The target was translation initiation factor IF-1 1 from Aromatoleum aromaticum, a small protein that helps bacteria begin protein synthesis. Its site combined a largely hydrophobic patch of strands and loops with an acidic helical edge.

Target sequence: MAKEELIEMSGMVVEVLPDSRFRVTLDNGHNLVAYSAGKMRKHHIRILCGDKVSLELSPYDLSKGRITFRHLEGRGPLGPQRRRR

The starting design, a helical minibinder of 94 residues: GGLSKKEKKKREKAFNKARKLFKKMLEKAIKEKLSPEETIKEFRKLAKKFRGYSLKDKLKSEFVKDNFDLLLKLQKKFSKKQLREFFSVFREAQ

Predicted structure:
Amino acid sequence: MAKEELIEMSGMVVEVLPDSRFRVTLDNGHNLVAYSAGKMRKHHIRILCGDKVSLELSPYDLSKGRITFRHLEGRGPLGPQRRRR
Amino acid sequence: GGLSKKEKKKREKAFNKARKLFKKMLEKAIKEKLSPEETIKEFRKLAKKFRGYSLKDKLKSEFVKDNFDLLLKLQKKFSKKQLREFFSVFREAQ
């Protein structure tokens, strides 16, 4: 990205695709194909259907995004972290 | 840290106004089939009205989220250079 003028959005993974690609439904209801960031792959962070993720989109190509963070809230042996309040 | 309560209210009012006006301008540009160059010109004029509120990143993000379908249509008609110029107008609203 030329200028770090990236757009941060959140969404949920709905399909795992080959080559570290993922179909994501953004919180605004739109779908796109996203790629995991290299550092996530370097740290062996698995992304599965149902995971909540943070993405960066380039304003120059809104049809794709880059997953930069996987939220653990929807994953784990016990499911989501408890939300008592 | 962060903004005072008074400054937060002033910024929020400007943000809400800008968000509405940018959406209306986009809808007008699509409906009236404005050229990429004219669309960018109109958005730059609009963004300049919001200087001094530090809206740039939040406004751009919410604008994209609110108008995703229309912006996908725009990107098919705009070259990459024109898209870069279009989104650069948000720098005017810093």

All structures here were computed, so every effect on binding is a prediction rather than a measurement.

At the start, binder F68 on helix 4 lay among target M9, L26, H30, L57 and L62. Binder V64, V64's neighbour K65 and the following helix formed the middle of the interface, with V64, L71, L72 and Q75 gathered around target L62. Helix 5 covered target P59 and Y60. All replacements below were made in the binder, and each mutant was compared with the best design so far, called the working design.

G1→S/K41→R/K60→I/S61→R came out slightly ahead in the prediction and became the working design. Binder positions 1 and 41 made no lasting contact before or after. On helix 3, position 60 lost a faint contact with target E5, while position 61 went from grazing target I7 and E8 to grazing L6. These small changes did not explain the gain.

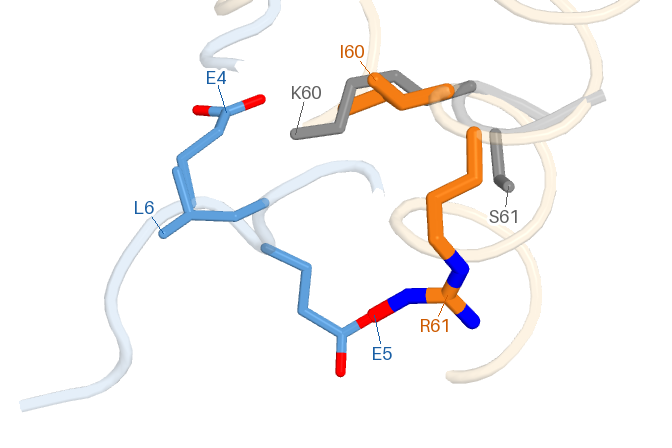
S61→R and K60→I with target E4, E5 and L6, the old binder overlaid on the new pose; old side chains are gray, new ones orange and target residues blue. These views use one predicted model apiece and draw its polar contacts as dashes; only those that persist from model to model count as bonds in the text.

V64→D/Q75→A was strongly disfavored by the calculation and was dropped. Binder V64 had rested against target I7 and L62, and binder Q75 had hydrogen-bonded to the backbone of target P59 and L62. The mutant could not be placed reliably. Burying a carboxylate and removing hydrogen bonds could each have been costly.

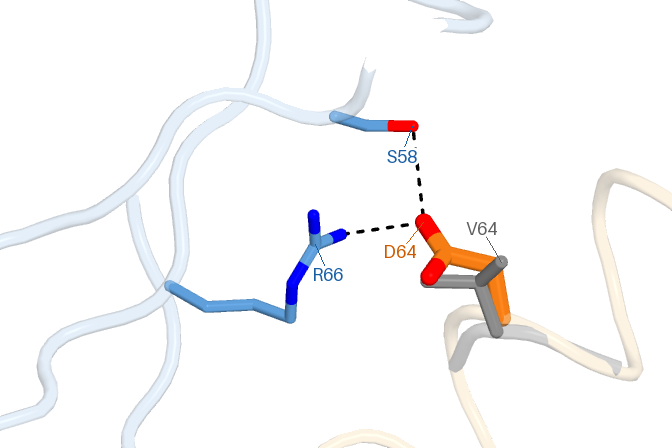
V64→D with target S58 and R66, the old binder overlaid on the new pose.

The calculation slightly favored K58→R/D69→S, and both replacements were kept. Binder position 58 stayed off the interface. On helix 4, D69 had hydrogen-bonded to target H30, which serine only brushed. That bond appeared dispensable, although the contacts offered no reason for the improvement.

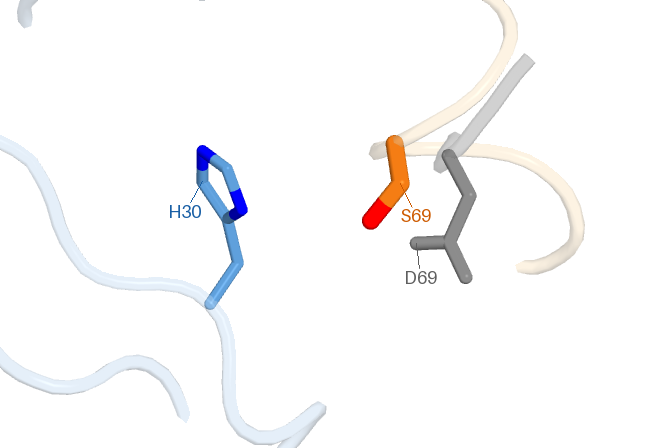
D69→S beside target H30.

F68→L/L72→N/Q75→R/L83→V fell far behind in the prediction and was discarded. It shrank the binder's central aromatic residue, altered two partners of target L62 and shortened the leucine against target Y60. No dependable pose emerged. Lost hydrophobic packing was a likely cause, but no single replacement could be blamed.

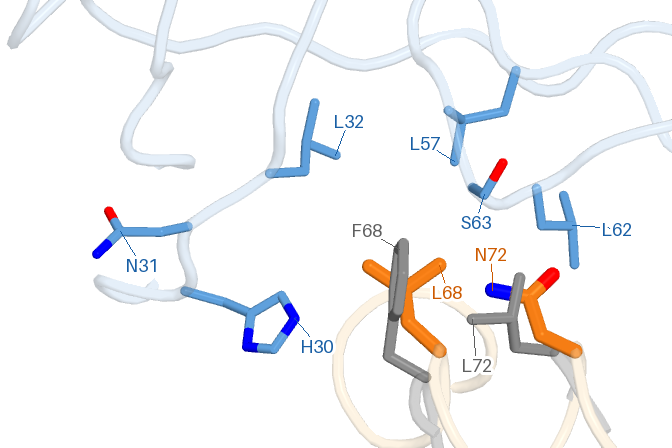
F68→L and L72→N with target H30, N31, L32, L57, L62 and S63, the old binder overlaid on the new pose.

K65→A was heavily disfavored by the calculation, so lysine stayed. This helix 3 residue had lain across target I7 and M9, and with alanine the binder's placement became uncertain. Lysine has four methylene groups beneath its charge, which probably supplied a nonpolar contact beyond alanine's reach.

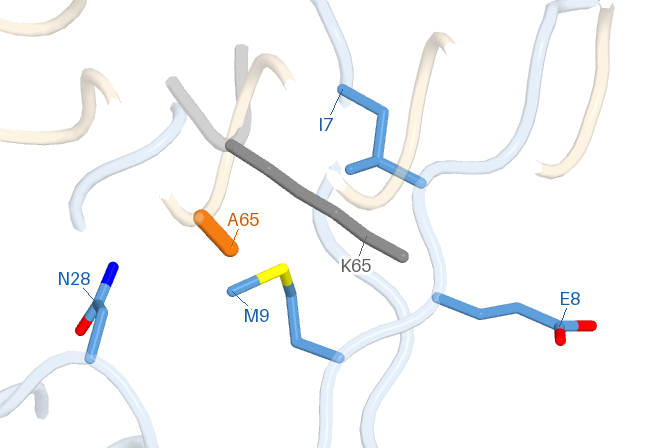
K65→A with target I7, E8, M9 and N28.

D57→G/R84→H came out ahead in the prediction and was carried forward. In a binder loop, D57 had sat near the similarly negative target E5, whereas glycine just skimmed target E4. Position 84 on helix 5 remained in light contact with target Y60. Elsewhere, binder I60 settled against target E5 and P59, and binder R91 gained a hydrogen bond to target Y60. Relief of charge repulsion was a plausible explanation, though neither replacement was tested alone.

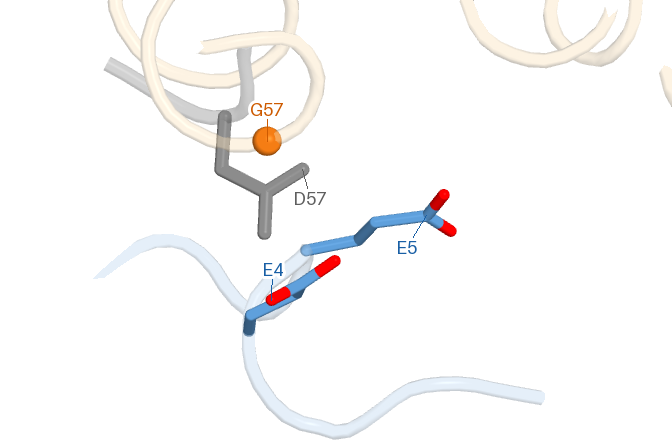
D57→G near target E4 and E5.

With Q75→F, the design dropped far behind in the prediction, and glutamine was retained. The ring still met target L62 but could not reproduce the amide's hydrogen bonds to the backbone of target P59 and L62. Binder I60 and R61 also lost contacts, and gains such as a salt bridge from binder K56 to target E4 did not compensate. This target loop seemed to need a polar partner as well as hydrophobic cover.

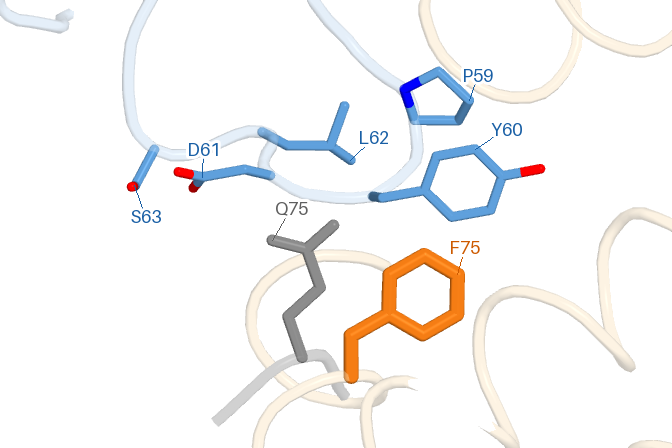
Q75→F beside the target loop from P59 to S63.

The calculation strongly disfavored K65→Y/H84→I, which was set aside. Binder K65 had contacted target I7, whereas tyrosine lay against target M9, D27 and N28, with a backbone hydrogen bond to N28. Binder I84 met target M1 and Y60. The pose shifted, binder I60 lost its packing, and binder R61 lost its hydrogen bond to the target E4 backbone. The new contacts apparently came at the expense of more useful ones.

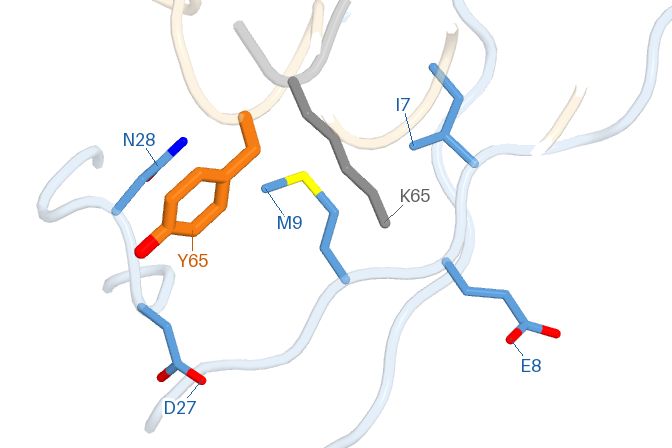
K65→Y with target I7, E8, M9, D27 and N28.

M25→L/I60→N came out behind in the prediction and was not kept. Position 25 on helix 1 had no lasting target contact in either form. Binder I60 had fitted against target E5 and P59, while asparagine only grazed these and I7. The bond from binder R61 to target E4 and a salt bridge from binder R91 to target E5 also disappeared, suggesting that isoleucine helped seat this edge.

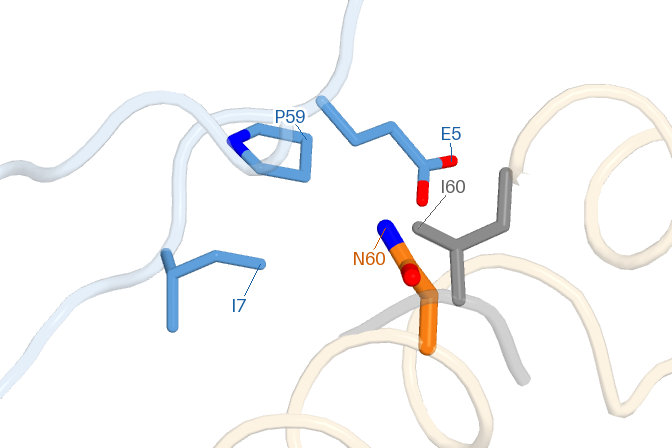
I60→N with target E5, I7 and P59.

L71→V was favored by the calculation and entered the working design. The leucine on helix 4 had by now been making only marginal contact with target L62, and valine nestled against it. The shorter, beta-branched side chain probably fitted the space better.

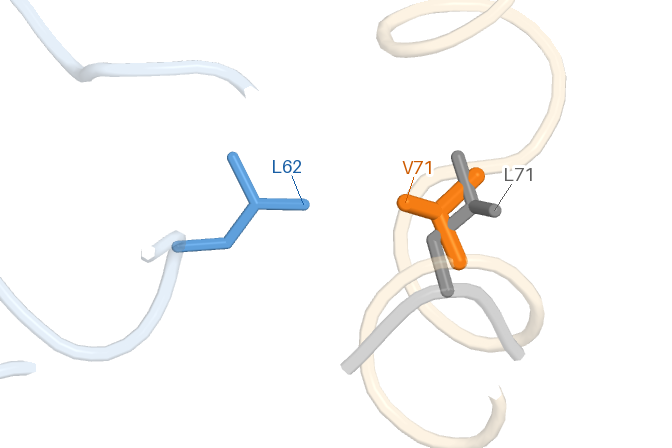
L71→V beside target L62.

L59→A edged slightly ahead in the prediction and was adopted. Neither residue at this helix 3 position made lasting contact with the target, so the interface left the gain unexplained.

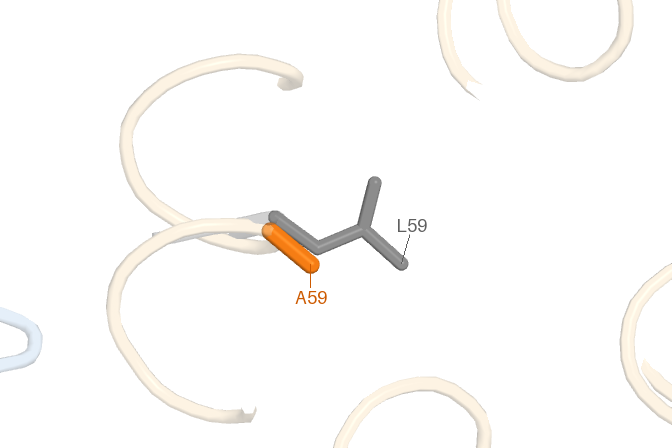
L59→A, with no target residue close enough to be drawn.

K65→F/L72→N landed far behind in the prediction, leaving the working design unchanged. Binder position 72 still contacted target L62. Like the earlier tyrosine, phenylalanine exchanged target I7 for M9, D27 and N28, and binder I60 and R61 lost the same contacts as before. The repeated pattern suggested that a ring at position 65 disturbed helix 3's fit, although both rings had arrived with another replacement.

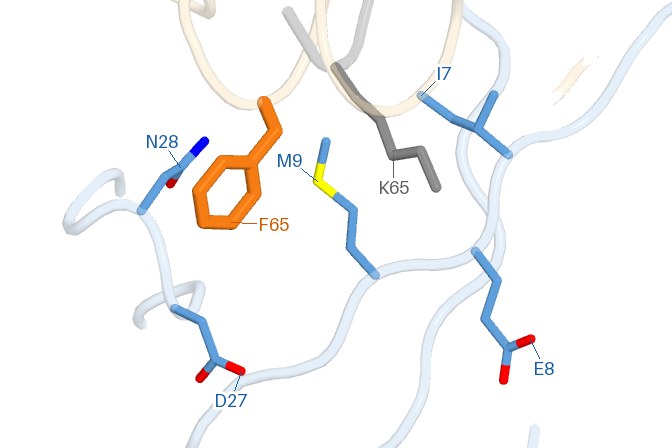
K65→F with target I7, E8, M9, D27 and N28.

H84→D was slightly favored by the calculation and was kept. Where histidine had only brushed target Y60, aspartate pressed against it and formed a hydrogen bond. Binder Q75 also gained a bond to that tyrosine's backbone. A carboxylate is a good hydrogen-bond acceptor, which may account for the small gain.

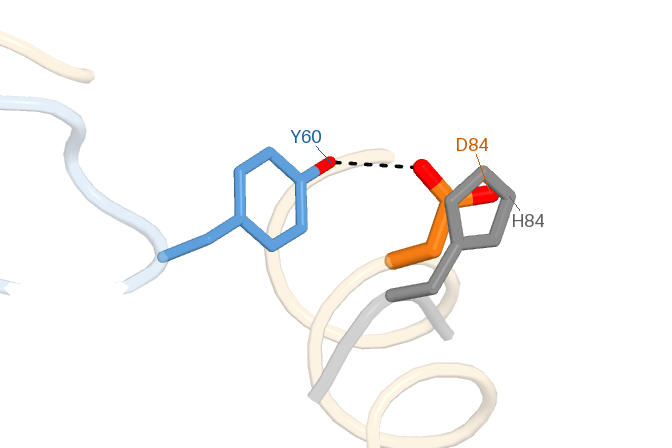
H84→D beside target Y60.

R91→L came out behind in the prediction, so arginine remained. From helix 5, it had formed a salt bridge with target E5 and a hydrogen bond to target Y60. Leucine could make neither and leaned on target A2 instead. Binder R61 picked up a salt bridge to target E5 but lost its bond to the E4 backbone, and binder I60 parted from target P59. The rearrangement apparently did not make up for the lost polar links.

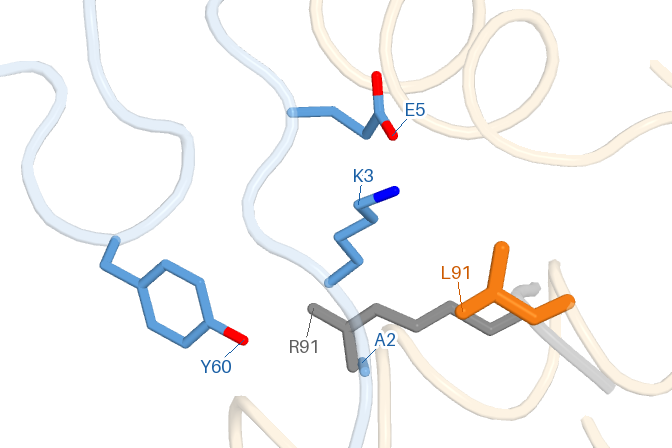
R91→L with target A2, K3, E5 and Y60.

The best design overall was the one completed by H84→D. It came out far ahead of the start in the prediction, with a confidently modelled interface, and carried G1→S/K41→R/D57→G/K58→R/L59→A/K60→I/S61→R/D69→S/L71→V/R84→D.

Final sequence: SGLSKKEKKKREKAFNKARKLFKKMLEKAIKEKLSPEETIREFRKLAKKFRGYSLKGRAIREFVKDNFSLVLKLQKKFSKKQLDEFFSVFREAQ

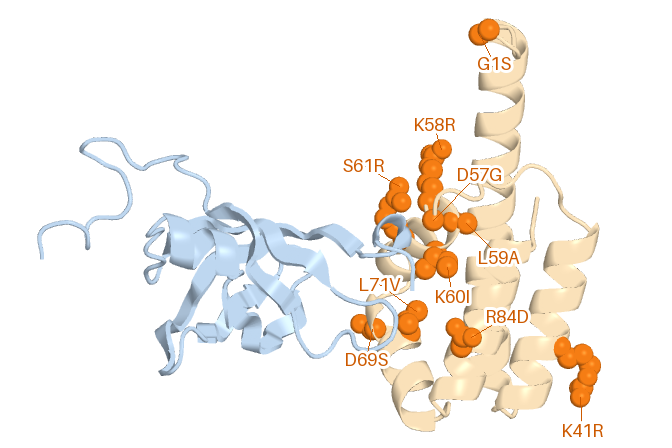
The final complex, with the target pale blue, the binder pale orange and side chains that differ from the start shown as orange spheres.

Against this target, the predictions favored a hydrophobic centre, with binder F68 in the patch around target M9 and L57, and binder V64, V71 and L72 enclosing target L62. They preferred lysine at binder position 65, reaching target I7, and glutamine at 75, bonding to the target loop's backbone. Target Y60 was best served by nonpolar cover from binder L83 and F87 and hydrogen bonds from binder D84 and R91. At the acidic edge, the favored design used binder I60 for packing and R61 and R91 for polar links.

The calculation disfavored alanine at binder position 65, phenylalanine at 75 and leucine at 91. Less certainly, because these changes were tested in combination, it argued against rings at 65, a charge at 64, asparagine at 60, a smaller residue at 68 and an acid at 57 facing target E5.